We begin with a nanobody, a single-domain antibody fragment of 113 residues, modelled against a glutamine N5-methyltransferase from Bifidobacterium, an enzyme that methylates glutamine side chains; the target sequence may be one domain of it. All structures and outcomes here are computed, not measured, and any of them may be mistaken.

The target: MAEIMTIKLGGRTNFVEEIPYGGGAKRSQYGWEEGMTEDQCWEAAQGWWRLEPGRAIRAKLALVLNNDSEVVAIGRIEGVVKGEDRLWLLGKQDATGYEQWLHKHVNRNRSQNPIAYFDEKRFVKPEDVTAETADIIIDDAKN

The starting nanobody: QVQLQESGGGLVQPGGSLRLSCAASGTLIEYSYMGWYRQAPGKERELVASIGSSGSTKYAESVEGRFTISRDNVKNTLYLQMNSLKPEDTAMYYCRDYRTNSWGQGTQVTVSS

In silico complex, binder last:
Amino acid sequence: MAEIMTIKLGGRTNFVEEIPYGGGAKRSQYGWEEGMTEDQCWEAAQGWWRLEPGRAIRAKLALVLNNDSEVVAIGRIEGVVKGEDRLWLLGKQDATGYEQWLHKHVNRNRSQNPIAYFDEKRFVKPEDVTAETADIIIDDAKN
Amino acid sequence: QVQLQESGGGLVQPGGSLRLSCAASGTLIEYSYMGWYRQAPGKERELVASIGSSGSTKYAESVEGRFTISRDNVKNTLYLQMNSLKPEDTAMYYCRDYRTNSWGQGTQVTVSS
Repeated sequence: MAEIMTIKLGGRTNFVEEIPYGGGAKRSQYGWEEGMTEDQCWEAAQGWWRLEPGRAIRAKLALVLNNDSEVVAIGRIEGVVKGEDRLWLLGKQDATGYEQWLHKHVNRNRSQNPIAYFDEKRFVKPEDVTAETADIIIDDAKN
Repeated sequence: QVQLQESGGGLVQPGGSLRLSCAASGTLIEYSYMGWYRQAPGKERELVASIGSSGSTKYAESVEGRFTISRDNVKNTLYLQMNSLKPEDTAMYYCRDYRTNSWGQGTQVTVSS
């Protein structure tokens, strides 16, 4: 069974002073804002998360979602970096073969967990996505 | 711990070229969003160029067409090729790894007429 990982970013938050980020790092901002490139969105989504490493590595793709559940980047996971209690995703932004999913929406469950996995078969295939017919590429209500 | 070490700065005449290097350890730049920044005296540090994990690049308007960011994943080293240098390019240049928000010590570039 192939799964698609989704990573939901919150809205952009900026701090006057840097705060702990994970892996010994600090940051002055997190989240998504209009104007970020796909690589910036992927970088923002790489870590540091509480997640099960085996499941993450087995995921076929990772979809980065903004706070409106729009797909803003697609990445491929090759491994993980272990921090204290969180993991950073070793992977690259690469939407090849799935460009039609960019800027479409994923109707996720209401979990507060930024990370959610879905069976690949629940997604509209890239070749079936058109400008006229599919804004939502998965719908939990259609179980 | 991530460590970044810049080199390749120096004194150059207008129109000249320099290549800056940023040797990285403790991180794999292949999977990182990386950038070059510069800071002239009395000014804020500004982004010059950045490169993402996909290899996509972004440049400040003031350097586009003259500067090229690149990386060598085998050597784990980030580069900035600076051509057609102008006096206003005079600054301390820093590399940055966004994953850890790590900065190098900087390398000075001085373009003197």

Residues are numbered sequentially along each chain, not by an antibody scheme. In the starting model, all three binding loops (CDRs) touch the target. In CDR1, the binder's Glu30 forms a salt bridge with target Lys92. Tyr31 hydrogen-bonds to Glu78 and lies against Trp88, Leu90, Gly91 and Lys92 on neighbouring strands, while Tyr33 rests on a helix at Asp39, Gln40 and Glu43. In CDR2, Ser53 and Ser54 bridge Lys92, Gln93 and Asp39. In CDR3, Tyr98 meets Glu43, Arg99 meets Trp88, Thr100 meets Ala25, and Asn101 reaches Glu18 and Lys26. This design is the first reference; each step is compared with the reference of the moment.

The first step combines K58S + N101D. Lys58, in CDR2, has no steady contact with the target. Asn101, in CDR3, hydrogen-bonds to target Glu18 and to the backbone of Lys26. Applied to this binder, the pair is predicted to be neutral for binding the target, and the reference stays as it is. Ser58 also makes no steady contact. Asp101 packs against Ala25 but puts a negative charge near Glu18, which would be expected to cost something; the contacts do not show why the total is unchanged.

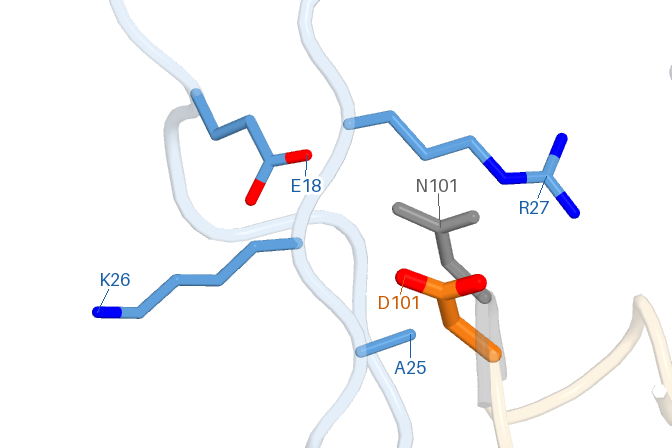
N101D, with the old side chain in gray, the new one in orange and target residues Glu18, Ala25, Lys26 and Arg27 in blue. The close-ups each come from a single predicted structure, whose polar contacts are dashed; the text follows the consensus of the predictions, so the two can differ.

The next step is S53K. Ser53, in CDR2, packs against target Lys92 and hydrogen-bonds to the backbone of Gln93. The variant's predicted affinity for the target decreases greatly, so Ser53 is kept. The model offers no reliable placement for Lys53, so its contacts cannot be read. A likely reason is that a long, positive side chain is poorly suited to a place beside Lys92, which is also positive.

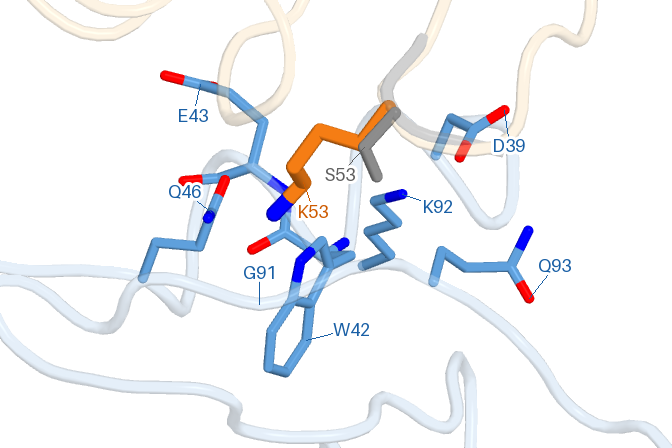
S53K laid onto the earlier design's pose, with target residues Asp39, Trp42, Glu43, Gln46, Gly91, Lys92 and Gln93.

T100F comes next. Thr100, in CDR3, packs against Ala25 in a target loop. Honestly, the modelled T100F mutant looks like a step backward, and it is set aside. Phe100 still packs on Ala25 and adds Trp48, and the backbone of Arg99 gains a hydrogen bond to Glu43, while Tyr31 loses its packing on Trp88. More contact has not meant a better prediction, and the contacts alone do not explain why; the bulk of the ring may be hard to accommodate.

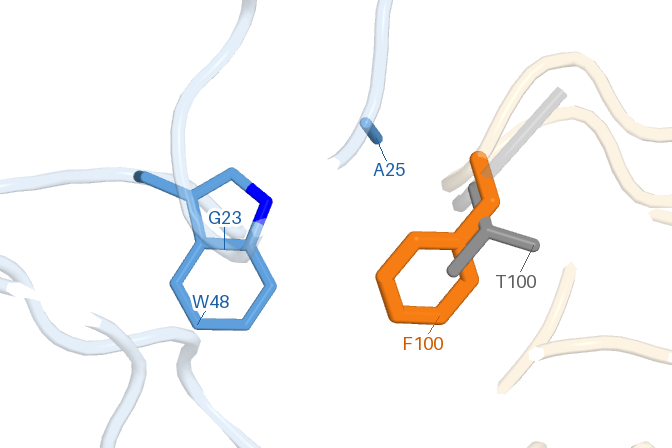
T100F beside target residues Gly23, Ala25 and Trp48.

The following step is S53L, at the CDR2 serine that touches Lys92 and the backbone of Gln93. Applied to this binder, S53L is predicted to be strongly detrimental to binding the target, and the reference is unchanged. Again no dependable pose emerges. Leucine has no charge to clash with Lys92, so charge cannot be the whole story at this position. What leucine and lysine share is greater size and the loss of serine's hydroxyl, which probably matters here.

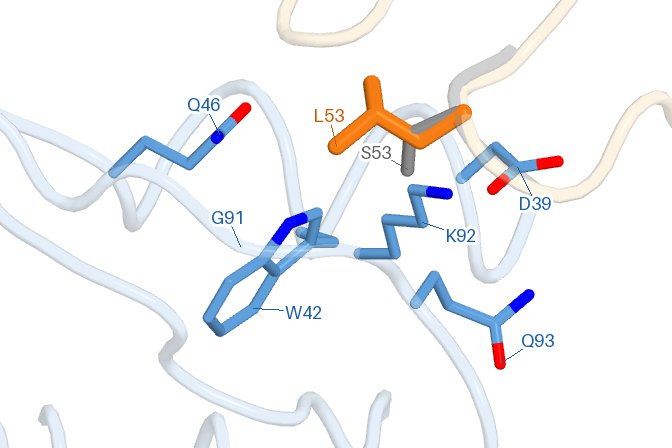
S53L laid onto the earlier design's pose, with target residues Asp39, Trp42, Gln46, Gly91, Lys92 and Gln93.

In the step S56K, the residue replaced is Ser56, also in CDR2, which only grazes target Asp39. The variant's predicted affinity for the target increases, and S56K enters the reference. Lys56 makes light contact with Glu38, Asp39 and Gln93. Nearby, the backbone of Ser53 gains a hydrogen bond to Asp39, while Tyr31 loses its packing on Trp88. The likely benefit is a positive charge placed near two acidic residues.

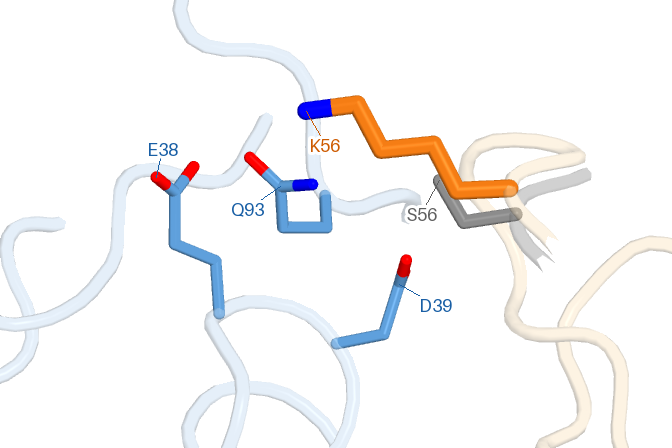
S56K beside target residues Glu38, Asp39 and Gln93.

Y31R is tried on this new reference. Tyr31, in CDR1, hydrogen-bonds to Glu78 through its side chain and to Gln46 through its backbone, and packs on Glu78, Leu90, Gly91 and Lys92. Honestly, the Y31R mutant looks like a large step backward in the predictions, and Tyr31 stays. The model does not settle on a trustworthy pose. Arginine could in principle pair with Glu78, but it lacks the aromatic ring and brings a positive charge near Lys92, a probable source of the loss.

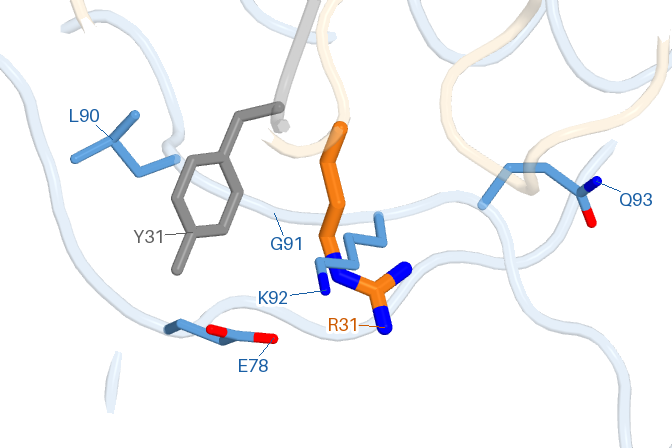
Y31R laid onto the earlier design's pose, with target residues Glu78, Leu90, Gly91, Lys92 and Gln93.

The step S54R concerns Ser54, in CDR2, which hydrogen-bonds to Asp39 through both backbone and side chain and packs on Gln93. Applied to this binder, S54R is predicted to be severely detrimental to binding the target, and it is not carried forward. The placement of Arg54 is too uncertain to interpret. Although arginine's charge is opposite to that of Asp39, its much greater size probably disturbs a site that a small serine fills.

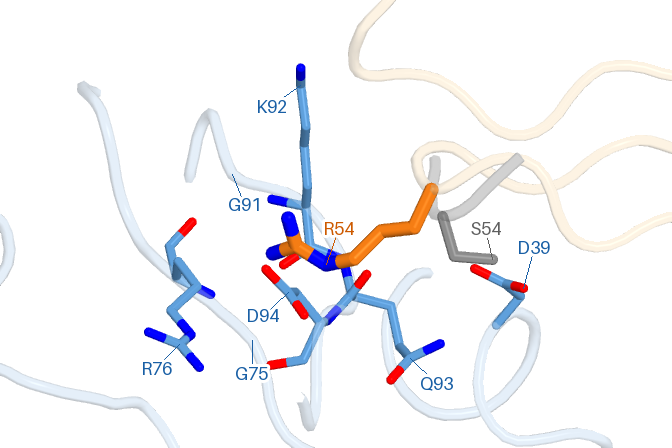
S54R laid onto the earlier design's pose, with target residues Asp39, Gly75, Arg76, Gly91, Lys92, Gln93 and Asp94.

S53K is now tested again, this time with Lys56 present. In this reference, Ser53 packs on Lys92, hydrogen-bonds to the backbone of Gln93, and uses its own backbone to hydrogen-bond to Asp39. The variant's predicted affinity for the target falls sharply, and the reference keeps Ser53. Once more the model gives no firm pose. The change of background has not made lysine acceptable, which fits the inference that this position needs a small, polar residue.

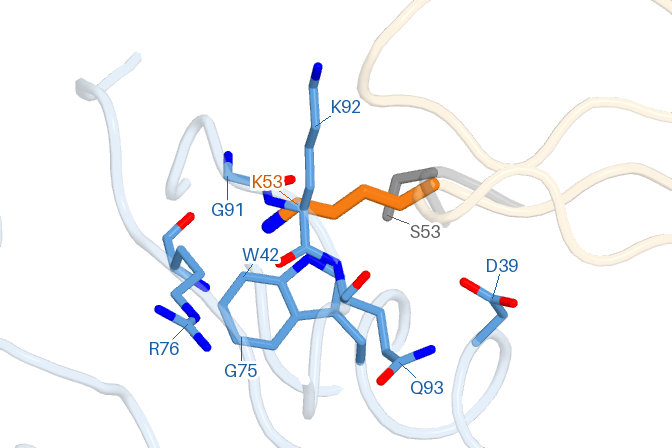
S53K laid onto the earlier design's pose, with target residues Asp39, Trp42, Gly75, Arg76, Gly91, Lys92 and Gln93.

The next step pairs Y33S + S54R. Tyr33, in CDR1, packs on Asp39, Gln40 and Glu43 of the target helix; Ser54 holds Asp39 and Gln93 as before. Honestly, the predictions make this double mutant look like a major step backward, and neither substitution is kept. Neither new residue has a pose that can be relied on. S54R alone gave a similarly poor prediction, so the share due to Y33S, which removes an aromatic ring, cannot be separated.

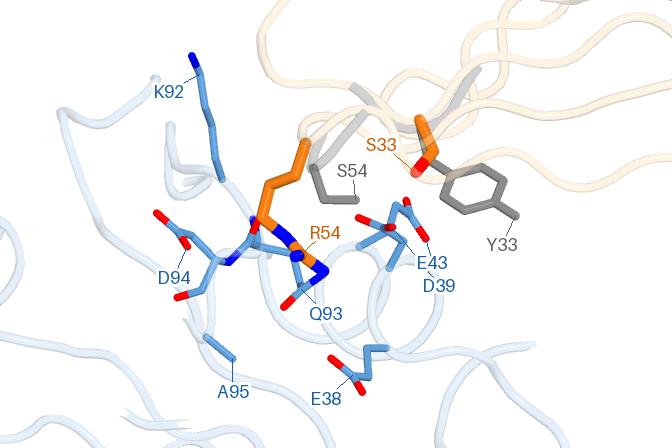
Y33S and S54R laid onto the earlier design's pose, with target residues Glu38, Asp39, Glu43, Lys92, Gln93, Asp94 and Ala95.

Y98W moves attention to CDR3, where Tyr98 packs on Glu43 and hydrogen-bonds to Arg27 through its backbone. Applied to this binder, Y98W is predicted to be beneficial for binding the target, and it joins the reference. The pose shifts, and Trp98 packs on Met36, Gln40, Glu43 and Ala44. Asn101 loses its hydrogen bond to Glu18, and the binder's Asp97 now lies near Glu43, a like charge. The larger aromatic surface of tryptophan probably outweighs these costs.

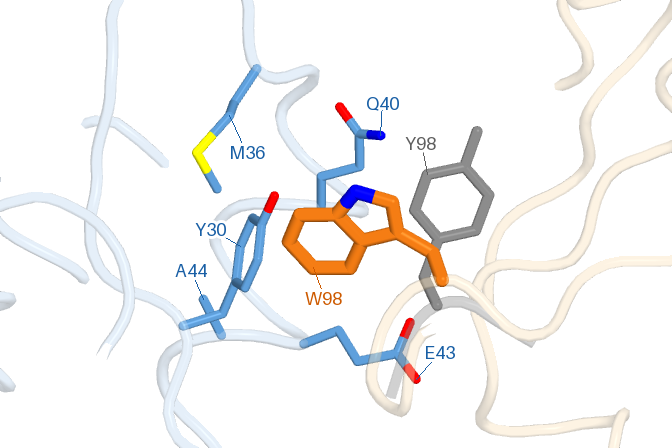
Y98W, with the old binder laid onto the new pose, and target residues Tyr30, Met36, Gln40, Glu43 and Ala44.

The next step, D97N + T100G, stays in CDR3. Asp97 sits close to the like-charged Glu43, and Thr100 now has no steady contact with the target. The variant's predicted affinity for the target increases, and both substitutions are carried forward. Asn97 hydrogen-bonds to Glu43, while Gly100 just brushes Gly23 and Gly24. The pose shifts again: Trp98 gains a hydrogen bond to Glu43, and Arg99 forms a salt bridge with Glu33 and a hydrogen bond to the backbone of Gly31. Removing a negative charge beside Glu43 is a plausible contributor, but the two changes were not tested apart.

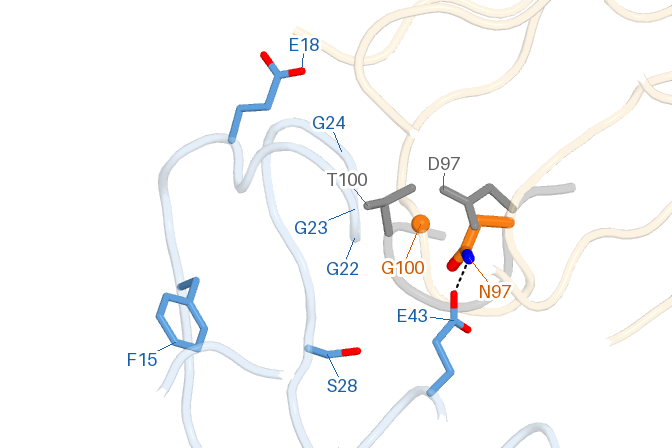
D97N and T100G beside target residues Phe15, Glu18, Gly22, Gly23, Gly24, Ser28 and Glu43.

W98Y is the next substitution. In the current reference, Trp98 packs on Met36 and Gln40 and hydrogen-bonds to Glu43. Honestly, the W98Y mutant looks like a step backward by prediction, and Trp98 is retained. Tyr98 packs on Glu43 alone. As the pose moves, Asn97 loses its hydrogen bond to Glu43 and Arg99 loses its contacts with Gly31 and Glu33. Tyrosine's smaller aromatic surface probably anchors this loop less well.

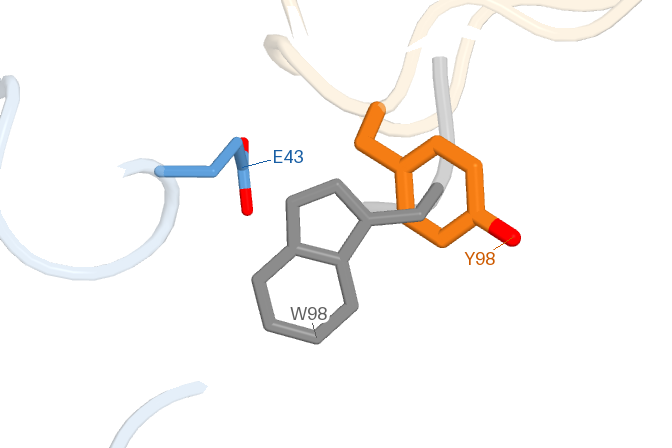
W98Y, with the old binder laid onto the new pose, and target residue Glu43.

Y31I returns to CDR1, where Tyr31 hydrogen-bonds to Glu78 and packs on Glu78, Trp88, Leu90, Gly91 and Lys92. Applied to this binder, Y31I is predicted to be highly detrimental to binding the target, and the reference holds. No pose is clear enough to give contacts for Ile31. Isoleucine is hydrophobic but has neither a ring nor a hydroxyl; arginine lacks both as well, so their loss is a reasonable common explanation.

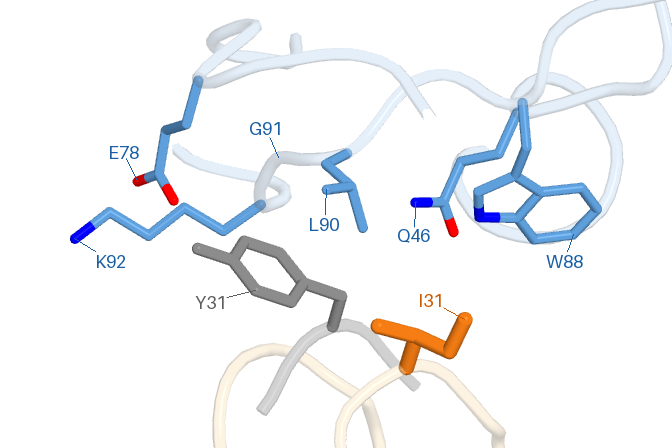
Y31I beside target residues Gln46, Glu78, Trp88, Leu90, Gly91 and Lys92.

S54K puts a different positive residue at the CDR2 serine that hydrogen-bonds to Asp39 and packs on Gln93. The variant's predicted affinity for the target drops by a wide margin, and Ser54 remains. Here the contacts can be read: Lys54 still packs on Gln93 and gains a salt bridge with Asp94, but the hydrogen bonds to Asp39 are gone. In CDR3, Trp98 loses its hydrogen bond to Glu43 and Arg99 its salt bridge with Glu33. One new charge pair probably does not repay these losses.

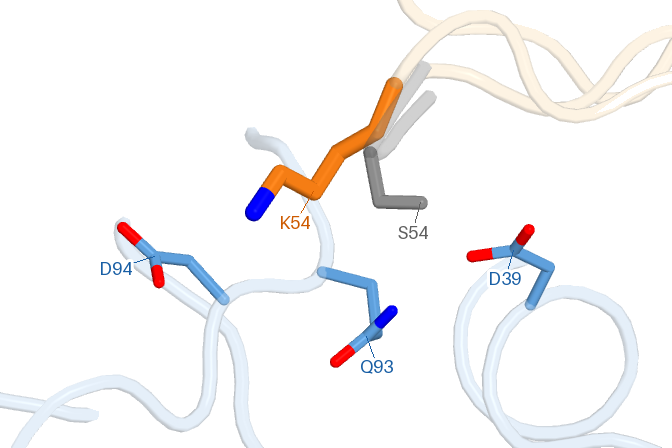
S54K beside target residues Asp39, Gln93 and Asp94.

Y33R replaces the CDR1 tyrosine that packs on Asp39 and Gln40 and hydrogen-bonds to Glu43 through its backbone. Honestly, the Y33R mutant looks like a big step backward in the modelling, and the reference stands. Arg33 does form salt bridges with Asp39 and Glu43, yet the pose shifts, Ser53 loses its hydrogen bond to the backbone of Gln93, and Ser54 loses its packing on Gln93 and its backbone hydrogen bond to Asp39. Matching charge seems not to make up for the lost aromatic ring and the disturbed CDR2.

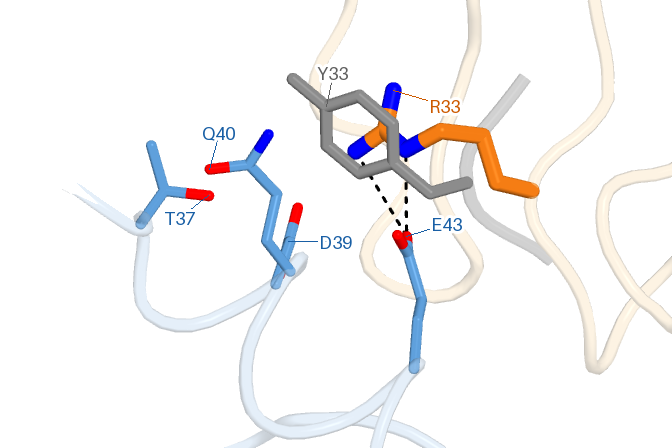
Y33R beside target residues Thr37, Asp39, Gln40 and Glu43.

The best design overall is therefore the reference carrying S56K + Y98W + D97N + T100G, which is predicted to bind far better than the starting nanobody. In its final model, Lys56 forms a salt bridge with Glu38.

The best design: QVQLQESGGGLVQPGGSLRLSCAASGTLIEYSYMGWYRQAPGKERELVASIGSSGKTKYAESVEGRFTISRDNVKNTLYLQMNSLKPEDTAMYYCRNWRGNSWGQGTQVTVSS

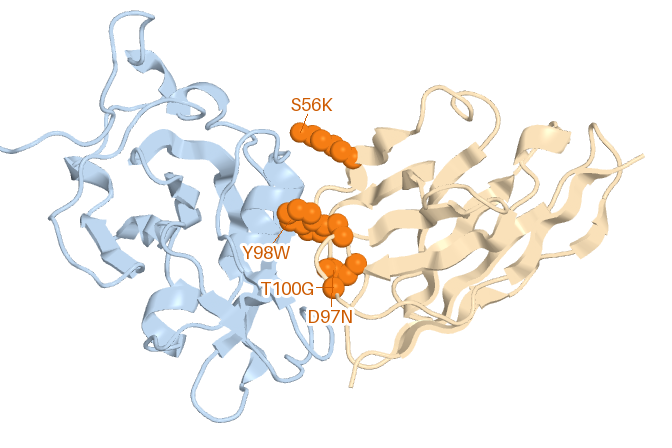
The whole final complex, with the target in pale blue, the binder in pale orange and the side chains that differ from the start as orange spheres.

What does this target want from a binder? The predictions favor an aromatic residue with a hydroxyl at position 31, where tyrosine meets Glu78 and the strand around Leu90 and Lys92; both arginine and isoleucine fare far worse. They favor tyrosine at 33 over arginine, while serine there was seen only alongside S54R. Positions 53 and 54 call for small, polar serines facing Lys92, Gln93 and Asp39, and every larger replacement tried is predicted to be much poorer. At 98, tryptophan is preferred to tyrosine in both backgrounds tested, probably for its broader surface against Met36 and Gln40.

Charge needs more care. The target's Glu38, Asp39 and Glu43 make a positive residue look attractive, and lysine at 56, on the edge of the contact, is favored. At 33 and 54, however, positive residues are predicted to do serious harm even where they form salt bridges, so a new charge should not displace a side chain that already fits. Asparagine at 97 and glycine at 100 are favored as a pair, with their shares unknown; phenylalanine at 100 is disfavored. K58S + N101D makes no predicted difference, so a like charge near the target is not always costly. Glu30 and Arg99 appear to contribute salt bridges with Lys92 and Glu33, but neither was varied, so their importance remains an inference.